# Reshaping a nanobody against a DUF3828 domain-containing protein

One aspartate stands out on the target, a DUF3828 domain-containing protein. It is the middle of three in a row in an acidic loop, and the starting nanobody meets it with two arginines and a phenylalanine. Every structure and binding outcome here is computed, and none has been measured.

Target sequence: MKKWLLMLVTAIVAFGATAAEHNNDPQSTSLAFYNWYLTALSKEESPIDEHDPLLNEYVTQRLLQKINLLIKSPDGMDDDYFLQDQDYSDGWVNNVSVSRFTYNGKRAAGDVTLGRDPSDRQHLLVTLVHERDGWKIDEVQPESSER

Starting nanobody: EVQLVESGGGLVQPGGSLRLSCAASGFRFFGFKWIHWVRRAPGKGEELVARINPYVGLTYYADSVKGRFTISADISKNTAYLQMNSLRVEDTAVYYCARRASRSGSGSGGDRGFHWGQGTLVTVSS

Computed backbone of the complex, before any changes:
Amino acid sequence: MKKWLLMLVTAIVAFGATAAEHNNDPQSTSLAFYNWYLTALSKEESPIDEHDPLLNEYVTQRLLQKINLLIKSPDGMDDDYFLQDQDYSDGWVNNVSVSRFTYNGKRAAGDVTLGRDPSDRQHLLVTLVHERDGWKIDEVQPESSER
Amino acid sequence: EVQLVESGGGLVQPGGSLRLSCAASGFRFFGFKWIHWVRRAPGKGEELVARINPYVGLTYYADSVKGRFTISADISKNTAYLQMNSLRVEDTAVYYCARRASRSGSGSGGDRGFHWGQGTLVTVSS
């Protein structure tokens, strides 16, 4: 008659641990961000253009301010900043992979690959910084696909 | 495949108006699909005239055309427009509609060019 009480305690602990793992390393942050981001795009929602508040959970304020300035500048922003391309591909949705990340103090960088098909995948260099509330994306750059 | 087809060029007197159209196919106006109007005058390089993100209605104009030209789009027709008013002789050029080539779909090499239309000639003379 007391088995369900033990299950409730176990479930609470497991839920809390899962949430903390997202914020404690740059791989998990980058993976969670791109899965969320591509899912939003697949629903025809643009987090940058809609100023989705979830951007603040994943991305530094510095980078968000930079993106806003780029959009308004004469040279503009020709690509989705986080994709480094004008389009996402359906083949990227749920097909995000991350490399090992290289650390230097409170900064980390590593590769994020969108998609699996070599003819239809995007390779990104993602840099994160460790802030008080976790790791956040601070720079995204396109990479050669020759890795 | 991405295609862009310009129309609406012609001969017009100074102070006159023209409306250029850019019919797009092979992609939808969503997200960061910027449509550019670029012009090339005789003996000159390329000049960005205006650009639009039709999804959110963001626009940019070169200083040389600001206040005289208006860029717009009709998402249902997948078409962008350039309304050119108060035309001057120095606006004489071939006008191109362009979209930046996709990095993943256009291959490699690090040179991301543009998908260009064929151009439409605008001649402003008295």

Numbering runs sequentially along each chain, without an antibody scheme. The binder's three recognition loops are CDR1, CDR2 and CDR3. Each variant is made from the best design so far, the incumbent, and compared with it.

## R99S

Binder Arg99, in CDR3, forms a hydrogen bond to target Gln86 and a salt bridge with Asp87. Would the R99S variant be predicted to bind less well than the starting design?

Result: Yes, less well. No reliable binding pose emerges, so the new contacts are unknown. Serine may be too small to support the loop or interface as arginine does. Arg99 stays.

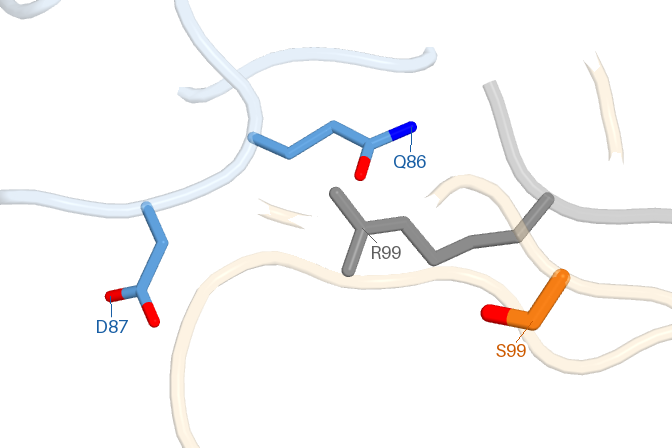
R99S beside target Gln86 and Asp87, with the old side chain gray, the new one orange and target residues blue. Dashes in these pictures mark polar contacts in a single prediction; the text counts only contacts that most of the models share.

## V56I

Binder Val56, in CDR2, rests against target Asp49. Does the V56I variant retain less predicted affinity than the incumbent?

Result: No, it holds more, and V56I is carried forward. Ile56 also rests on Asp49, while binder Ser104 gains contact with target Trp92. The extra carbon may fill space better, though the unchanged partner leaves the cause uncertain.

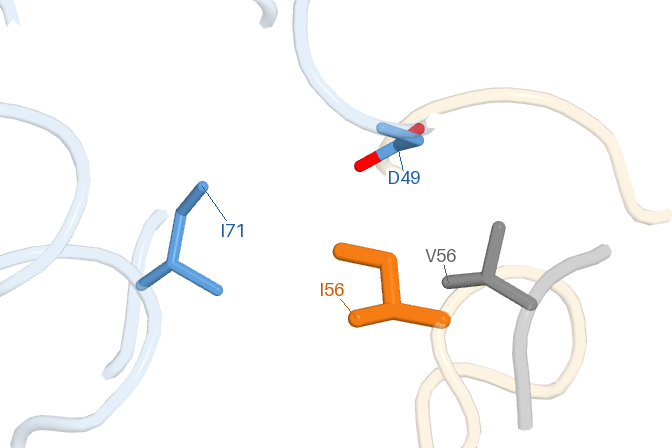
V56I with target Asp49 and Ile71.

## S106E

Binder Ser106, in CDR3, only grazes target Ser119. Does S106E undermine the incumbent's modelled binding?

Result: Yes, it undermines it, and Ser106 stays. Glu106 still only grazes Ser119. Binder Lys33 trades a hydrogen bond to the target Gln86 backbone for packing against Asp87, and binder Arg99 gains a bond to Gln86. Added negative charge probably suits this acidic surface poorly.

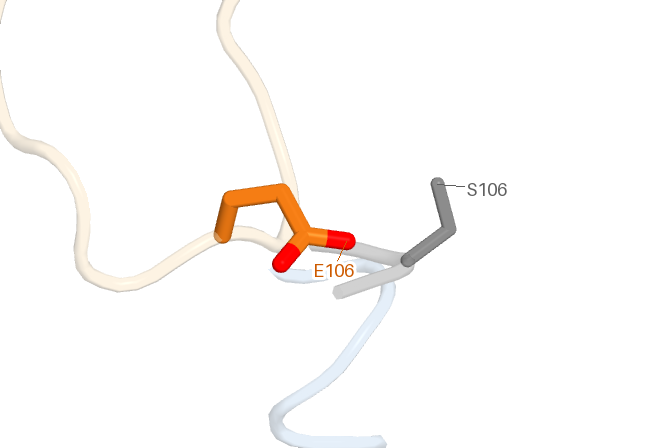
S106E, with the old binder laid onto the new pose and no target residue near enough to draw.

## R112K

Binder Arg112, in CDR3, forms salt bridges with target Asp79 and Asp85. True or false: the R112K variant is predicted to bind less tightly than the incumbent.

Result: True, far less tightly, and no dependable pose is found. Lysine keeps the charge, so arginine's reach and broad guanidinium group are probably what let it engage both carboxylates. Arg112 stays.

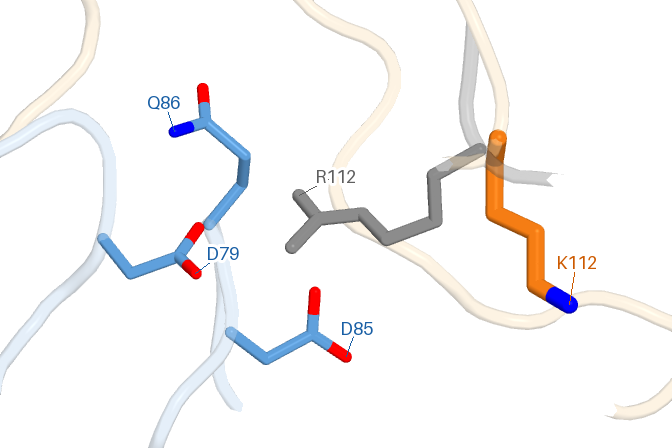
The R112K variant laid onto the earlier design's pose, with target Asp79, Asp85 and Gln86.

## R99H

In the incumbent, binder Arg99 makes only glancing contact with target Gln86 and Asp87. Would the R99H variant be expected to bind less well?

Result: Yes, far less well, with no trustworthy pose. Such faint contacts do not explain the loss. Since serine also falls short, arginine's length and charge may help organize CDR3 near the acidic site. Arg99 is kept.

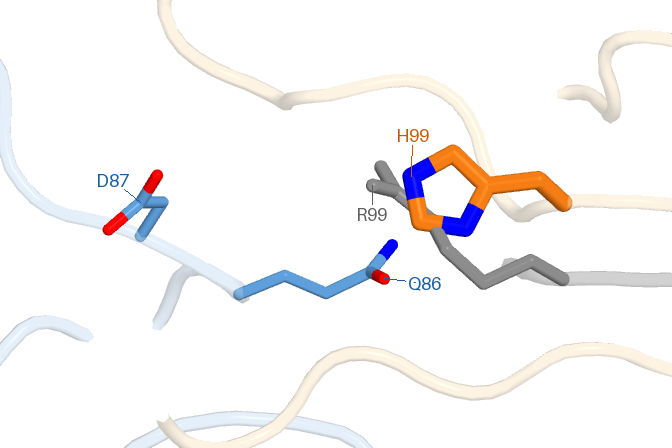
R99H with target Gln86 and Asp87.

## N53R

Binder Asn53, in CDR2, has no consistent contact with the target. Does the N53R variant retain less computed affinity than the incumbent?

Result: No, it holds more, so N53R joins V56I. Arg53 forms a salt bridge with target Asp49, suggesting that the longer side chain reaches a partner asparagine misses. Binder Phe32 leaves target Ile71 and gains packing and a backbone hydrogen bond with Gln86. Binder Lys33 swaps its bond to that backbone for packing against target Asp87.

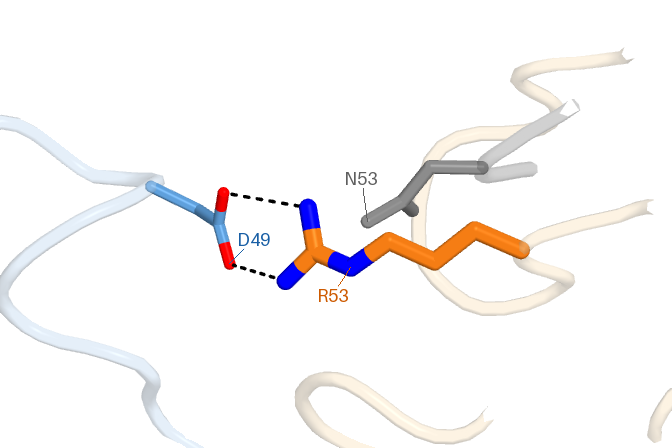
N53R with target Asp49.

## R28Y

Binder Arg28, in CDR1, lies against target Glu44 and forms a salt bridge with it. Does R28Y undermine the incumbent's predicted binding?

Result: Yes, it does, and Arg28 stays. Tyr28 finds no lasting partner on the target. The salt bridge is gone, but that need not be the cause, as a bulky, rigid ring may simply fit poorly here.

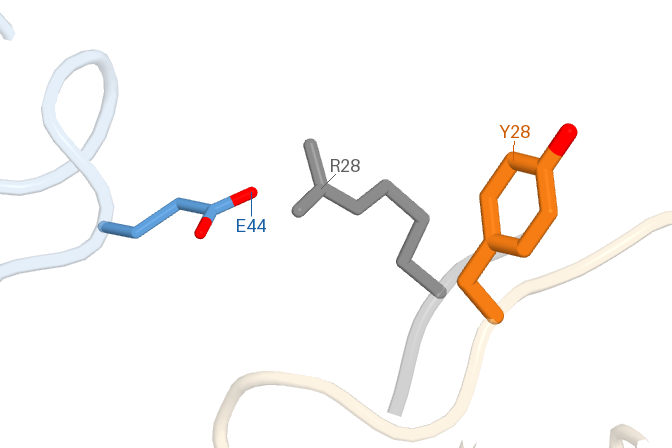
R28Y with target Glu44.

## F32L

Binder Phe32, in CDR1, nestles among target Ile48, Met77, Asp79, Asp80 and Gln86, sharing a backbone hydrogen bond with Gln86. True or false: the F32L variant is modelled to bind less tightly than the incumbent.

Result: True, less tightly. Leu32 keeps only the Asp80 contact. CDR2 hydrogen bonds rearrange, and binder Ser102 and Arg103 lose their links to target Asp85 and Asp79, respectively. The broad aromatic ring seems to fill a space that leucine cannot. Phe32 stays.

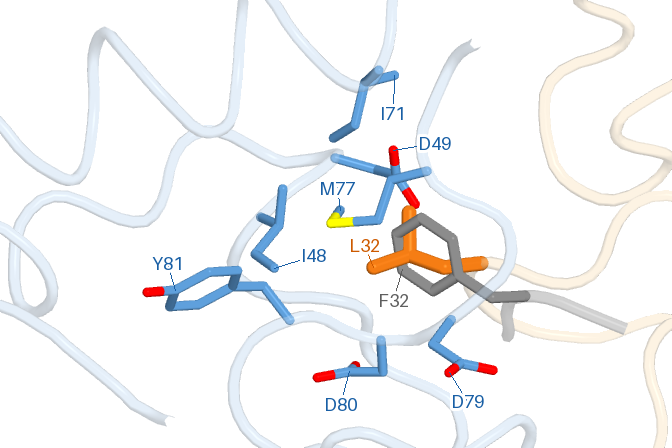
F32L among target residues including Ile48, Met77, Asp79 and Asp80.

## G107Y

Binder Gly107, in CDR3, has no regular partner on the target. Would the G107Y variant be predicted to bind less well than the incumbent?

Result: No, about as well. Tyr107 just brushes target Glu146, and binder Phe30 gains contact with target Asp87. The ring probably buries too little surface to matter, and the replacement is not kept.

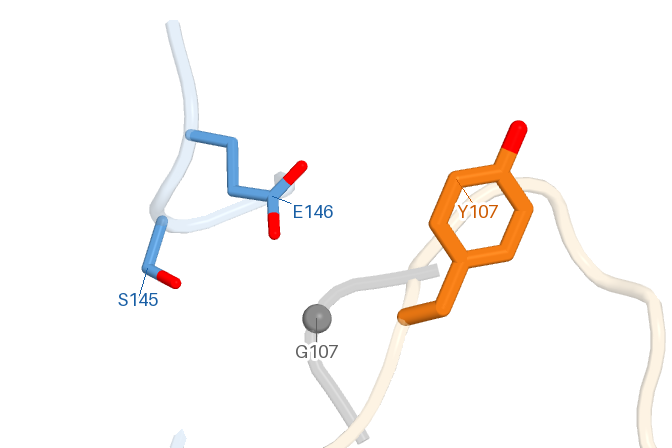
G107Y with target Ser145 and Glu146.

## Y55H

Binder Tyr55, in CDR2, leans on target Ser46 and Asp49 and hydrogen-bonds to Glu50. Does the Y55H variant retain less predicted affinity than the incumbent?

Result: No, about the same. His55 only skims target Glu44, Ser46 and Asp49. The tyrosine's contacts apparently contribute little, perhaps because water competes for hydrogen bonds here. The incumbent stands.

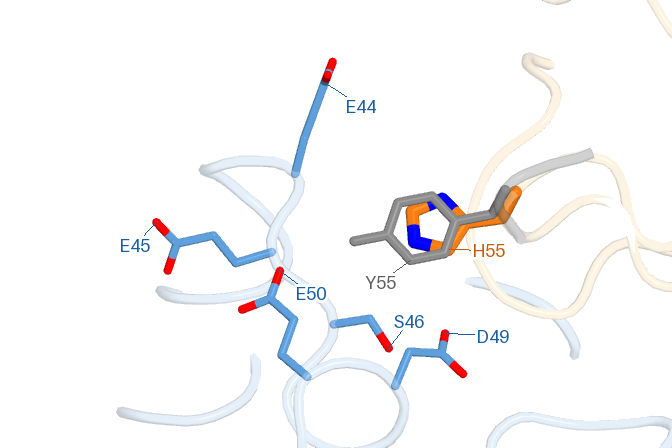
Y55H with target Glu44, Glu45, Ser46, Asp49 and Glu50.

## R53Y

Binder Arg53 pairs its charge with target Asp49. Does R53Y undermine the incumbent's computed binding?

Result: No, it keeps pace. Tyr53 hydrogen-bonds to Asp49 and lies against target Ile71. CDR1 contacts shift too, with binder Phe32 leaving target Gln86 for Ile71. A hydrogen bond plus packing can apparently stand in for the salt bridge. With no gain, Arg53 stays.

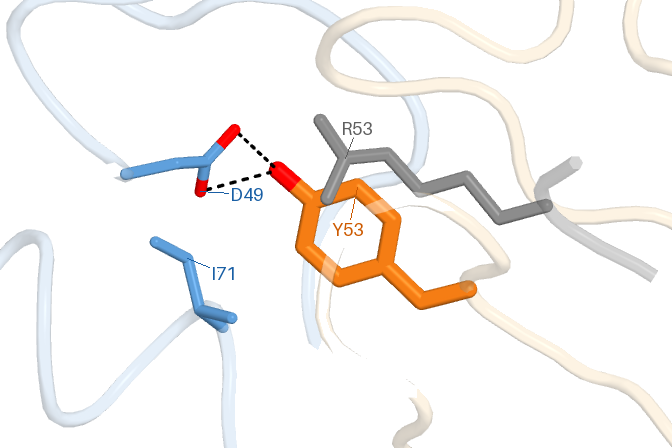
R53Y with target Asp49 and Ile71.

## R53G

The same binder arginine, salt-bridged to target Asp49, now becomes glycine. True or false: the R53G variant is expected to bind less tightly than the incumbent.

Result: True, far less tightly. Gly53 makes no stable target contact. Binder Phe32 again leaves target Gln86, but it also does so with Tyr53, so the likelier causes are the missing link to Asp49 and a more flexible CDR2. Arg53 is kept.

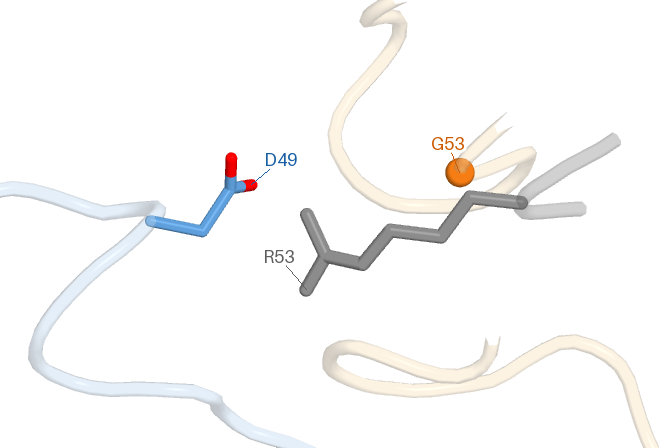
R53G with target Asp49.

## G107R

Binder Gly107, which has no settled contact with the target, becomes arginine. Would the G107R variant be predicted to bind less well than the incumbent?

Result: No, about as well. Arg107 finds no steady partner either. Even on an acidic target, positive charge seems to add little unless it is well placed. Gly107 stays.

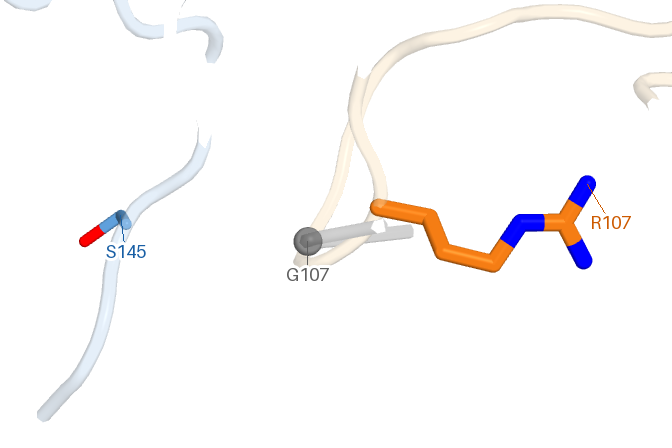
G107R with target Ser145.

## R103Y

Binder Arg103, in CDR3, forms a salt bridge with target Asp79 and hydrogen-bonds to the Gln84 backbone, while its own backbone bonds to target Asp85. Does the R103Y variant retain less modelled affinity than the incumbent?

Result: Yes, it retains less. Only the bond to Asp85 survives. Binder Ser104 loses its backbone bond to Asp85 and its contact with target Trp92, and binder Phe32 loses its bond to target Gln86. Arg103 probably anchors this stretch of CDR3, and it stays.

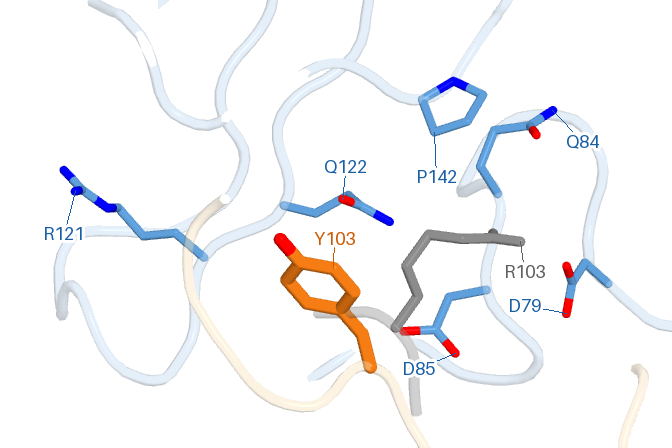
R103Y among target residues including Asp79, Gln84, Asp85 and Pro142.

## R28V

Binder Arg28, packed and charge-paired with target Glu44, becomes valine. Does R28V undermine the incumbent's predicted binding?

Result: No, it keeps pace. Val28 hardly reaches Glu44. Binder Phe30 gains contact with target Ser46, while binder Phe32 lets go of target Gln86. The salt bridge therefore looks dispensable, which points to shape as the trouble with tyrosine. The incumbent keeps Arg28.

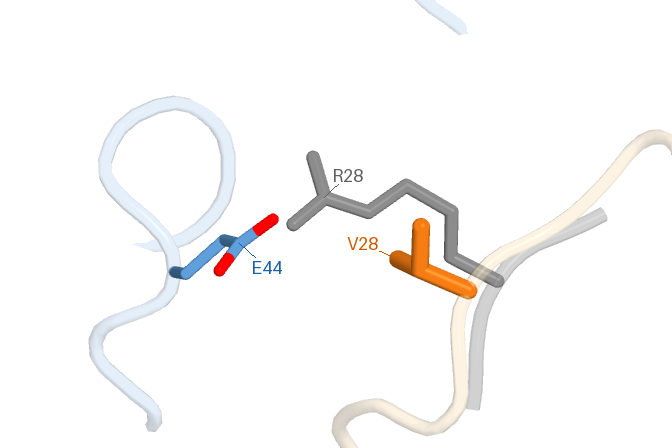
R28V with target Glu44.

## K33Y

Binder Lys33, in CDR1, lies against target Asp87 and forms a salt bridge with it. True or false: the K33Y variant is predicted to bind less tightly than the incumbent.

Result: False; it is predicted to bind far more tightly, and K33Y is carried forward. Tyr33 lies across target Gln86 and Asp87. Binder Arg28 now forms a salt bridge with Asp87, touches target Tyr88 and hydrogen-bonds to the target Leu41 backbone, although binder Ser102 loses its bond to target Asp85. The ring probably improves packing while freeing Asp87 to pair with Arg28.

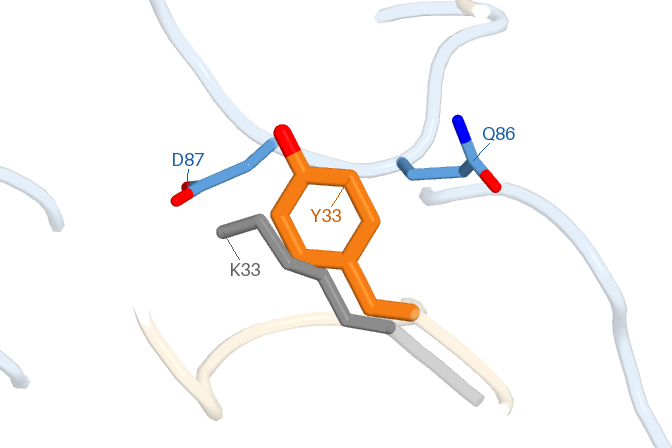
K33Y with target Gln86 and Asp87.

## Y33M

Binder Tyr33 rests on target Gln86 and Asp87. Would the Y33M variant be expected to bind less well than the incumbent?

Result: No, about as well. Met33 keeps the Gln86 contact. Binder Arg28 loses its bond to target Leu41 but gains packing against Asp87 and a salt bridge with Asp90, and binder Phe30 meets target Tyr88. Uncharged bulk against Gln86 seems to matter more than aromaticity. Tyr33 stays.

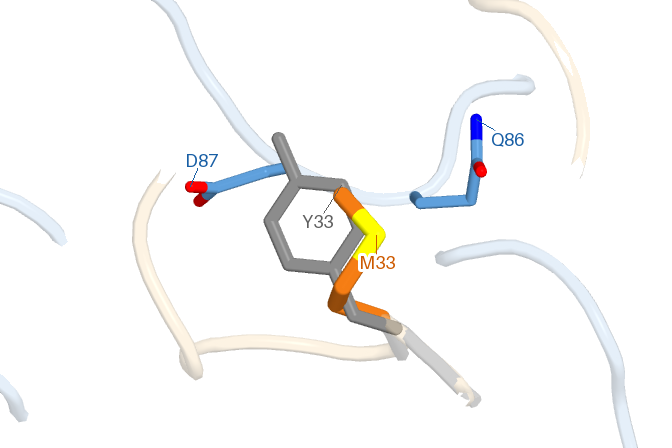
Y33M with target Gln86 and Asp87.

## The final design

The overall best is K33Y/N53R/V56I, which is predicted to bind far better than the starting nanobody.

Final sequence: EVQLVESGGGLVQPGGSLRLSCAASGFRFFGFYWIHWVRRAPGKGEELVARIRPYIGLTYYADSVKGRFTISADISKNTAYLQMNSLRVEDTAVYYCARRASRSGSGSGGDRGFHWGQGTLVTVSS

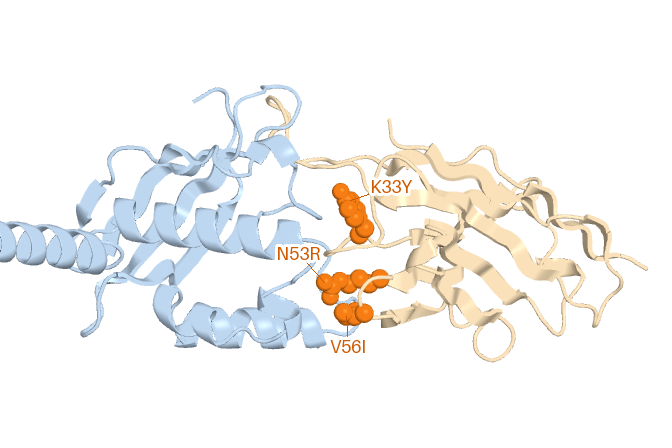
The whole final complex, with the target pale blue, the binder pale orange and the side chains that differ from the start as orange spheres.

## What this target wants from a binder

The predictions favor well-placed arginines in CDR3. Binder Arg103 and Arg112 engage target Asp79 and Asp85, and binder Arg99 is preferred despite its faint contacts. Binder Arg51 and Arg100 pair with target Asp78, though no variant tests them.

In CDR1, they favor phenylalanine at binder position 32, among target Ile48, Met77 and the aspartate run, and a sizeable uncharged residue at 33, tyrosine or methionine, against target Gln86. In CDR2, they favor a side chain at 53 long enough to bond to target Asp49, arginine or tyrosine, and isoleucine over valine at 56. Binder positions 55 and 107 tolerate the replacements tried, and 28 accepts valine alongside Lys33.

The predictions count against tyrosine at binder position 28, leucine at 32, glycine at 53, glutamate at 106, and giving up arginine at 99, 103 or 112, where in the last case even lysine falls far short.